Mutational analysis of a minibinder against a DUF3558 domain-containing protein

The target was a DUF3558 domain-containing protein from Actinomycetes.

Target sequence: MRGLLIISTALIAQGVVGCTSTTSGQAPTSSPPQSSVAASTTAAVDVVPKVTKPKNLKAIADACQLLSPQQLQELGASQPRPDKSPWGEGTCTWRNDNLNVHLAPDTTQGKGLAIAYANRRNNSEATTVNGHPGLRSGKESMSCGLWIGASDTQALSISLTVLRDVKPEYKDRCAFAEKVAGMVLSNLPAAS

Starting binder sequence: WQDEEDEEFFERMAQEFLKDFREMRRDYEKEGGDEELREFIEFANEFFEEYERAMFYFRTFRRR

Co-folded model of the target and the binder:
Amino acid sequence: MRGLLIISTALIAQGVVGCTSTTSGQAPTSSPPQSSVAASTTAAVDVVPKVTKPKNLKAIADACQLLSPQQLQELGASQPRPDKSPWGEGTCTWRNDNLNVHLAPDTTQGKGLAIAYANRRNNSEATTVNGHPGLRSGKESMSCGLWIGASDTQALSISLTVLRDVKPEYKDRCAFAEKVAGMVLSNLPAAS
Amino acid sequence: WQDEEDEEFFERMAQEFLKDFREMRRDYEKEGGDEELREFIEFANEFFEEYERAMFYFRTFRRR
């Protein structure tokens, strides 16, 4: 694969001209409109939010069933690829020519969003999906990672990459990841 | 992948690769290409699937 080596070398030389915008200061209130709850984005990132309306993520044991067939059809997602997380819990990936979607529930470590907060980057952002707290992994030009607290002890990782922007909703990667999280949450029963 | 700089470098490299891949895939879908180009497109599709797995691991086990 000599062509791949040549391309890789050229890409390294070009990849240095980076983002000049260090958003060291908070942008003054120019955040996009949030459709459900706009106020939660100002919460301190150091404090792990409580889940006030818990859902039972364990109720769907097969990660490949966290999205219904109708939801998968809406996403154009197919070819489920089951795998395992590093803690032994099932995960699932779907892909098509336009996107890859990865879902990883954490129902066995008992930490909920705390593990996401312990591993956050400087550009991680608090969010809310259907009243559930979450943490975005930061700005990405092609992808977004998102953790959502289903309960104080259960959380779901959503990670997606957009390969082609064939739909307007794909352009905001993290809003799209939040839409997927909302789909999963809508399938879950309430926890006690 | 033990600090934020390595993760950001990997993300930037993947973004640059995607730009080139989008052009190559568009050309291949319209006009076809030789076997070497077809194999490269299949490699690129697999790379972006593995990229998602790698990013999940970074977000879960980011070392300090």
């Amino acid at each position: 694969m000599r062509g791949l080596l040549i391309i890789s070398t050229a890409l390294i030389a070009q990849g240095v001209v980076g983002c000049t915008s260090t958003t060291s200061g908070q942008a003054p209130t120019s955040s996009p409109p949030q459709s459900s709850v706009a106020a939660s984005t100002t919460a301190a990132v150091d404090v792990v939010p409580k889940v006030t309306k818990p859902k039972n993520l364990k109720a769907i044991a097969d990660a490949c069933q966290l999205l219904s067939p109708q939801q998968l059809q809406e996403l154009g997602a197919s070819q489920p690829r089951p795998d395992k997380s590093p803690w032994g819990e099932g995960t699932c990936t779907w892909r098509n020519d336009n996107l890859n979607v990865h879902l990883a529930p954490d129902t066995t470590q008992g930490k909920g969003l705390a593990i996401a907060y312990a591993n956050r980057r400087n550009n991680s952002e608090a969010t809310t999906v259907n009243g559930h707290p979450g943490l975005r992994s930061g700005k990405e030009s092609m992808s977004c990672g998102l953790w959502i607290g289903a309960s104080d002890t259960q959380a779901l990782s959503i990670s997606l990459t957009v390969l082609r922007d064939v739909k307007p909703e794909y352009k905001d990667r993290c809003a799209f990841a939040e839409k997927v999280a909302g789909m999963v949450l809508s399938n879950l029963p309430a926890a006690s | 992948w033990q600090d934020e700089e390595d993760e950001e470098f990997f993300e930037r490299m993947a973004q640059e690769f995607l730009k080139d891949f989008r052009e190559m895939r568009r050309d291949y879908e319209k006009e076809g290409g030789d076997e070497e180009l077809r194999e490269f497109i299949e490699f690129a599709n697999e790379f972006f699937e593995e990229y998602e797995r790698a990013m999940f691991y970074f977000r879960t086990f980011r070392r300090r």

All structures, and every gain, loss or unchanged result described here, were computed rather than measured.

The first step changed binder residues E to Y at position 11, R to I at 22 and R to E at 64. E11 had lain near the like-charged target E140, R22 had hydrogen-bonded to the backbone of target V162 and L163, and R64 had grazed A118 and N119. The combination was predicted to be harmful, and the starting design remained the template. No reliable binding pose emerged, and no single mutation could be blamed.

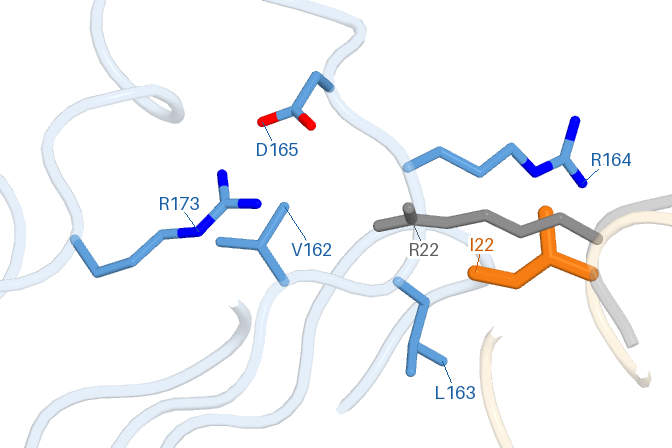
R to I at position 22, overlaid on the earlier pose near target V162, L163 and R173, with the old side chain gray, the new one orange and target residues blue. Each close-up shows one of several predicted models, with close polar atoms joined by dashes; the text counts only contacts that most of the models share.

Step 2 changed L to F at position 18, in the first helix, where leucine had packed against target M142 and L163. The mutation was predicted to strengthen binding and entered the template. F18 kept those partners and added V162, suggesting that the larger ring covered this hydrophobic patch better. The pose shifted, and binder R25 gained a hydrogen bond to target N98 while R22 lost its bonds to the target backbone.

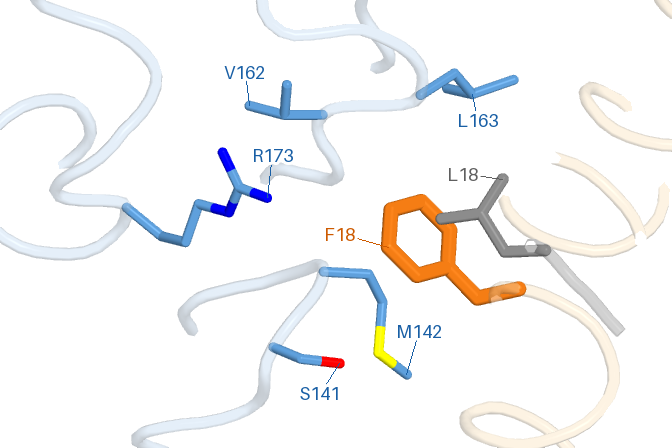
L to F at position 18, with target M142, V162 and L163.

Step 3 combined F to Y at position 21, N to H at 45 and E to N at 52. F21 had rested on target L163, N45 had contacted R95, N96 and N100, and E52 had lain against N100, S159 and L160 while hydrogen-bonding to T161. This variant scored above the template and replaced it. Y21 added a hydrogen bond to the L163 backbone, H45 extended its packing to N100 and L163, and N52 bonded to S159. The added contacts around target L163 may have helped, although this step did not separate the mutations.

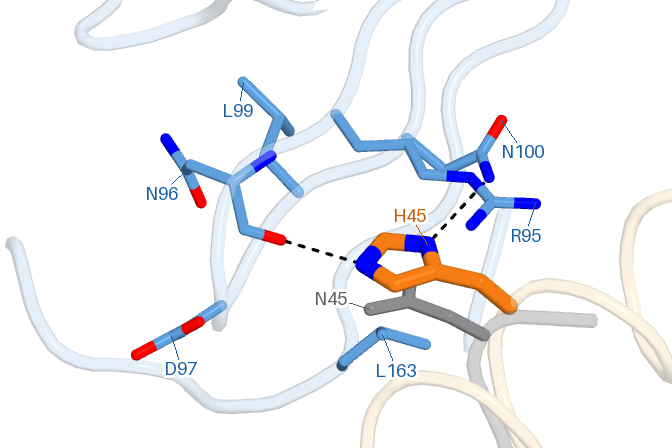
N to H at position 45, with target R95, N96, N100 and L163.

In step 4, R became N at position 25. The arginine had hydrogen-bonded to target N98 and the D97 backbone, and had packed against R164 despite their like charges. Binding was predicted to weaken greatly, so R25 stayed. The model found no dependable pose, perhaps because asparagine could not match the reach and bonding geometry of arginine.

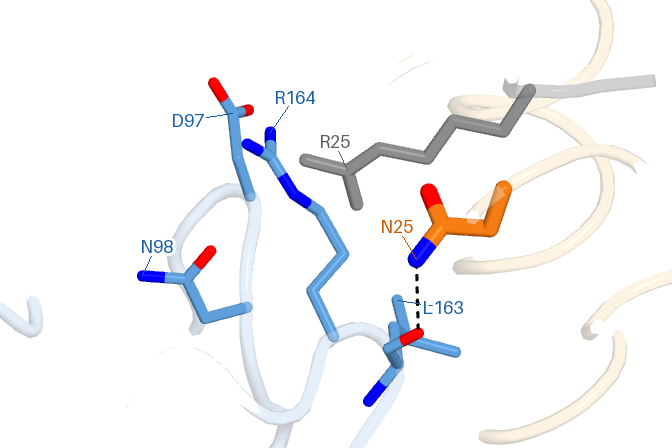
R to N at position 25, with target D97, N98 and R164.

Step 5 altered the second helix, with R to H at position 53 and F to L at 56. R53 had formed a salt bridge with target D83, and F56 had packed against P86, A104 and S157. The pair was computed to be favorable and was carried forward. H53 now leaned on target P86, and L56 met P86, W87 and W147. Smaller side chains may have let the helix settle against these rings, though neither mutation was tested alone.

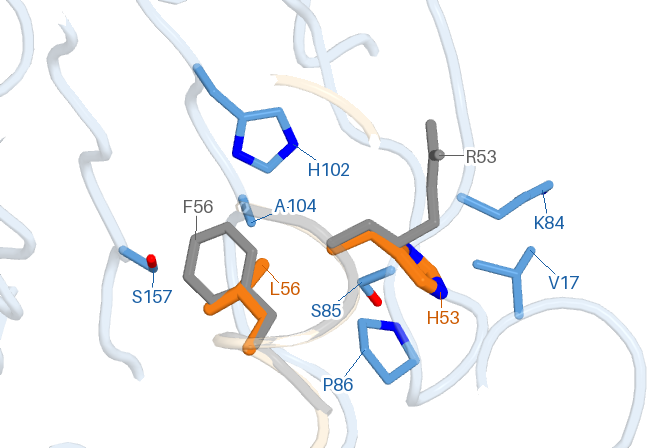
F to L at position 56 and R to H at 53, with the old binder overlaid on the new pose near target S85, P86 and A104.

Step 6 introduced E to K at position 4, E to D at 11 and F to R at 48. E4 had lacked a stable contact, E11 had paired with target R121, and F48 had packed against M142, T161 and L163. The variant scored far below the template and was discarded. It adopted a different pose in which none of the new residues held a steady contact. A charge facing the hydrophobic patch was a plausible cause, but the lost salt bridge could also have mattered.

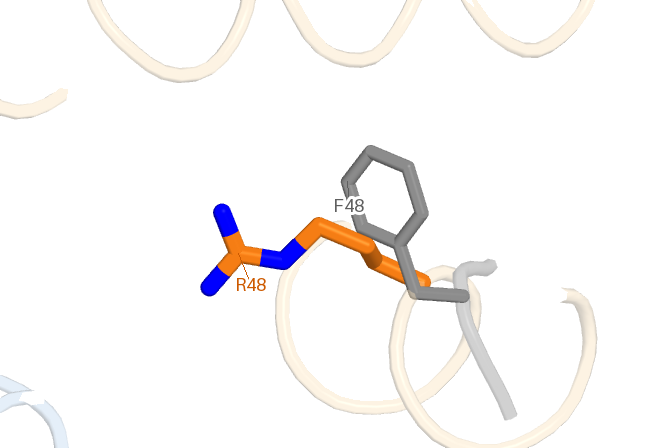
F to R at position 48, with the old binder overlaid on the new pose and no target residues drawn.

Step 7 changed E to D at position 42, which had made no lasting contact with the target. This was predicted to be harmless but brought no gain, and the template was unchanged. D42 only brushed target R95, consistent with a peripheral position. New salt bridges from binder E46 to target R81 and R95 gave no net benefit.

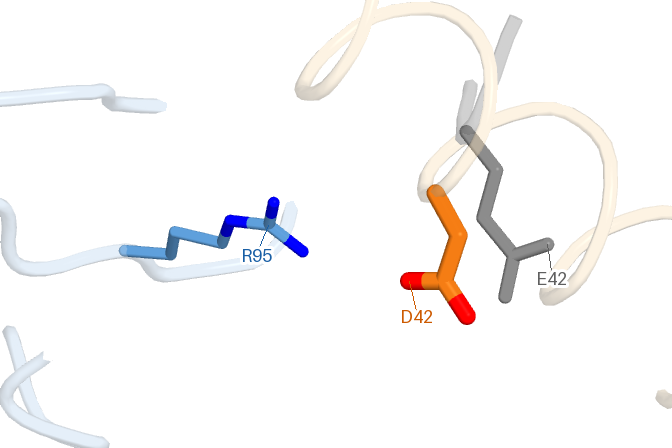
E to D at position 42, with target R95.

Step 8 paired E to D at position 49 with T to S at 60. E49 had touched target T93, formed a salt bridge with R95 and hydrogen-bonded to N100. T60 had packed against W87 and I115, with its backbone bonded to N119. The variant scored about level with the template and was not adopted. D49 preserved the polar contacts and S60 lay against W87 and W147, so the shorter residues apparently served about equally well.

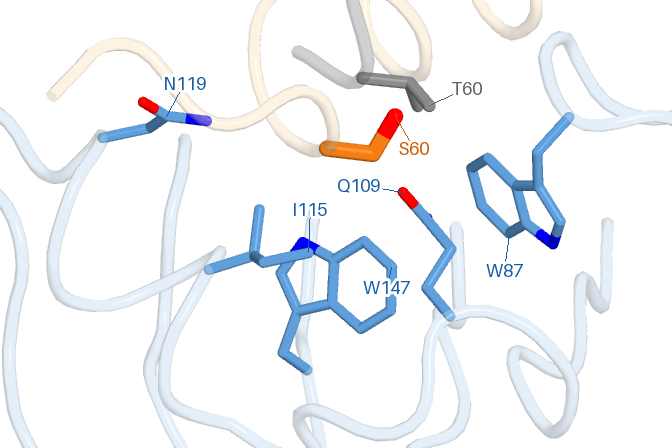
T to S at position 60, with target W87, I115, N119 and W147.

The mutations in step 9 were E to M at position 29, H to S at 45 and R to M at 62. E29 had formed a salt bridge with target R164, H45 had engaged R95, N96, N100 and L163, and R62 had only skimmed A118 and N119. Together they were predicted to diminish binding sharply and were rejected. No credible pose was obtained. Loss of the salt bridge, the histidine packing or both may have been responsible.

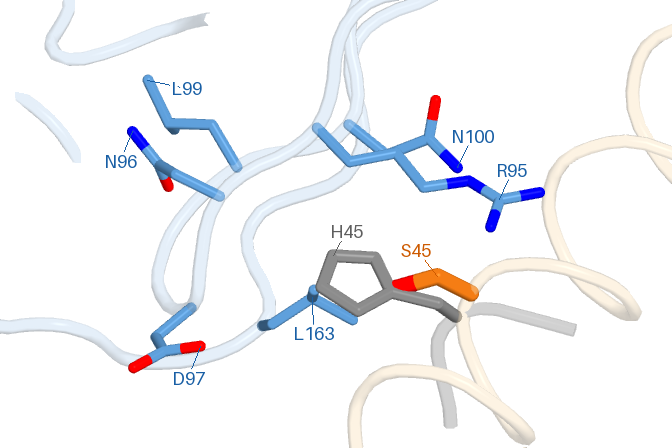
H to S at position 45, with target R95, N96, N100 and L163.

Step 10 changed H to N at position 45 alone, returning the starting residue to the site beside target R95, N96, N100 and L163. The reversion was computed to be unfavorable, and H45 was retained. N45 kept the hydrogen bonds but no longer packed against N100, and binder E8 lost its salt bridge with target R121 as the pose shifted. The histidine ring therefore seemed to contribute packing that a smaller polar group could not.

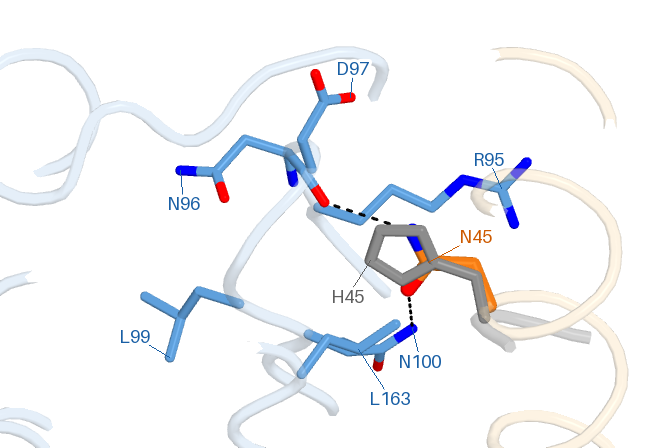
H to N at position 45, with target R95, N96, N100 and L163.

Step 11 combined Q to F at position 2 with R to Y at 25. Q2 had had no steady partner, whereas R25 had contacted target D97, N98 and R164. A large loss of binding was predicted, and the template stood. F2 likewise found no partner, and Y25 packed against and hydrogen-bonded to R164 but lost D97 and N98. In line with step 4, the arginine's bonds to that loop appeared to be the important ones.

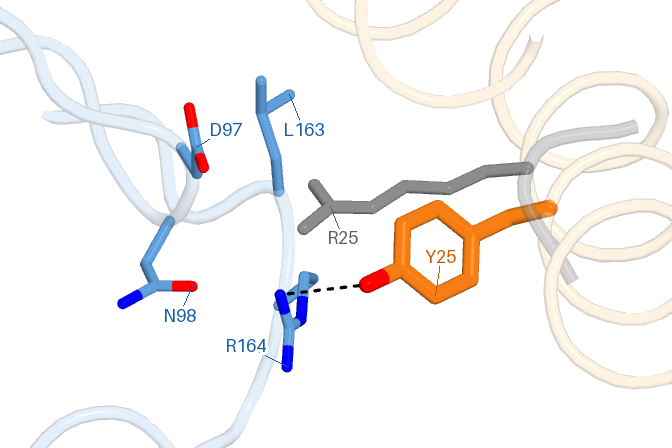
R to Y at position 25, with target D97, N98 and R164.

Step 12 changed E to V at position 7, R to K at 25, F to L at 40 and L to K at 56. E7 had paired with target R121, R25 had bonded to D97 and N98, F40 had grazed M1, and L56 had packed against P86, W87 and W147. The set was predicted to be very harmful and was dropped. The binder could not be placed with confidence. A lost salt bridge, the missing arginine head group and a charge beside the tryptophans were all possible causes.

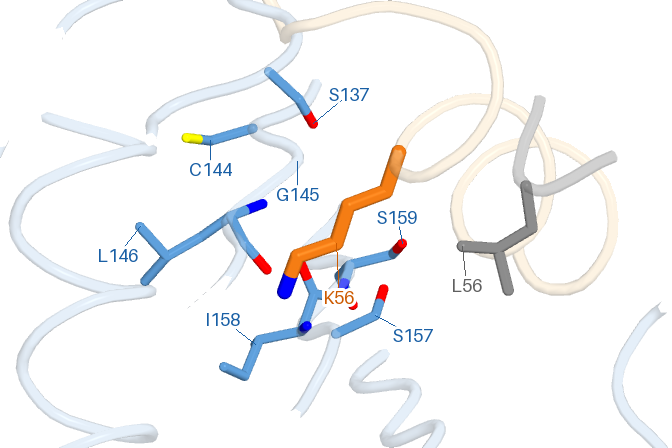
L to K at position 56, overlaid on the earlier pose near target G145, S157 and S159.

In step 13, E became D at position 46, where glutamate had made only marginal contact with target R95. The predicted effect was neutral, and the template was kept. D46 formed a salt bridge with R95, which may have added little because binder E49 already paired with that arginine.

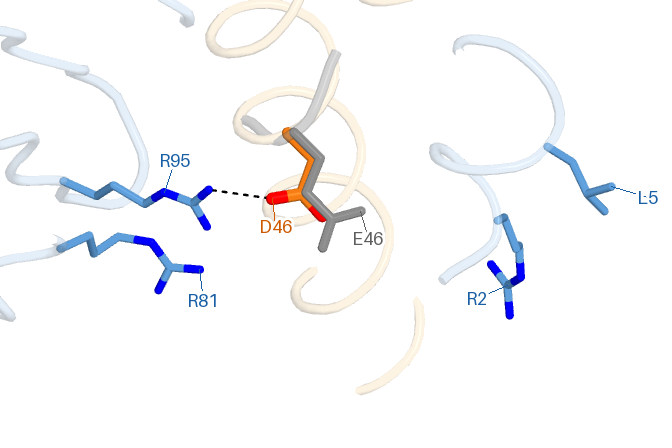
E to D at position 46, with target R81 and R95.

Step 14 changed L to I at position 56, which had sat against target P86, W87 and W147. Predicted binding was essentially unchanged, and leucine remained. I56 kept P86 and W87 but lost W147, suggesting that the site accepted either aliphatic shape.

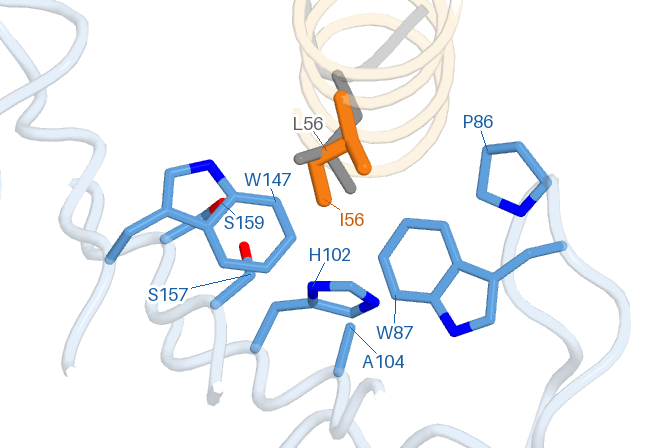
L to I at position 56, with target P86, W87 and W147.

Step 15 introduced M to I at position 13, F to E at 43, F to I at 48 and E to D at 49. M13 had touched target I12, and F43 had touched R2, L4 and L5. F48 had packed against M142, T161 and L163, and E49 had contacted T93, R95 and N100. The variant scored on a par with the template and did not replace it. I13 and E43 largely let go of the target's N-terminal segment, which thus seemed to matter little. I48 still packed against T161 and L163, and D49 kept R95 and N100, probably preserving the center of the interface.

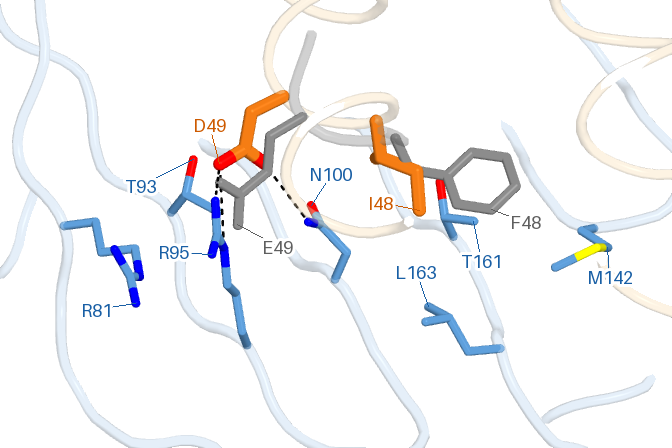
E to D at position 49 and F to I at 48, with target R95, N100, T161 and L163.

Step 16 combined E to D at positions 46 and 49, T to G at 60 and R to P at 62. E46 had grazed target R95, E49 had contacted T93, R95 and N100, T60 had met W87, I115 and N119, and R62 had brushed A118 and N119. These mutations were predicted to boost binding and became the template. Both aspartates formed salt bridges with R95, the G60 backbone hydrogen-bonded to Q109, and P62 packed against I115. Because the aspartates had appeared only in neutral variants before, the gain may have come from glycine and proline reshaping the end of the helix, although that was not isolated.

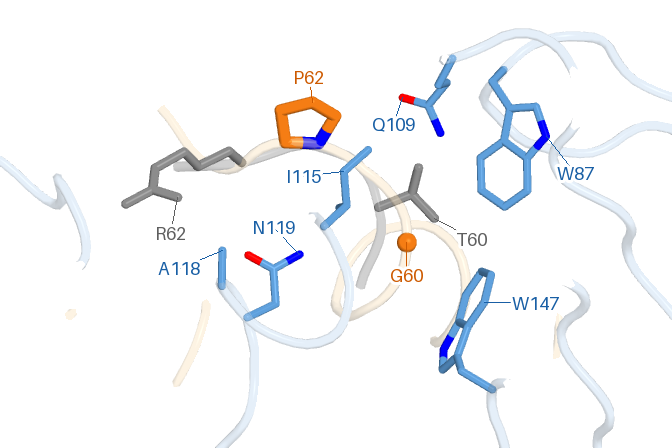
T to G at position 60 and R to P at 62, with target Q109, I115 and N119.

The step 16 design was the best overall and scored far above the start, with a confidently predicted interface. It carried the mutations from steps 2, 3, 5 and 16.

Final binder sequence: WQDEEDEEFFERMAQEFFKDYREMRRDYEKEGGDEELREFIEFAHDFFDEYNHAMLYFRGFPRR

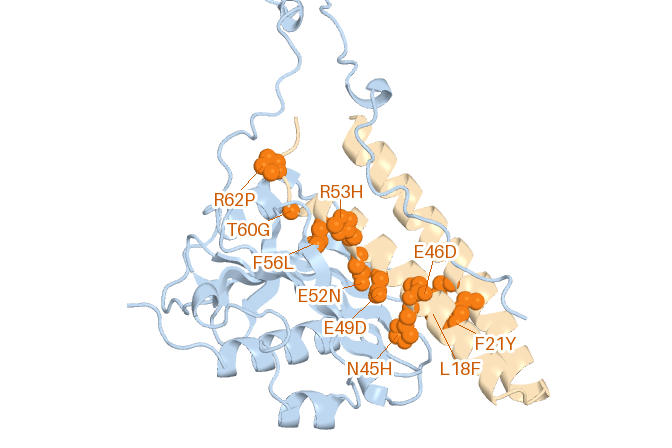
The whole final complex, with the target pale blue, the binder pale orange and side chains that differ from the start as orange spheres.

Overall, the predictions favored hydrophobic cover of target M142 and L163 by binder F18, Y21 and F or I at position 48, and a medium-sized aliphatic residue at 56 against target P86 and W87. They favored R25 for its hydrogen bonds to target D97 and N98, and H45 for combined packing and bonding at N100. An acidic residue at binder position 49, either E or D, suited target R95, while E7, E8 and E11 faced target R121 and E29 faced R164. N52, H53, G60 and P62 were supported only as members of groups. The predictions argued most clearly against replacing R25 or reducing H45 to a smaller polar residue. Positive charge at 48 or 56 and loss of the acidic partners of target R121 and R164 also looked worth avoiding, although those changes were tested only in combination.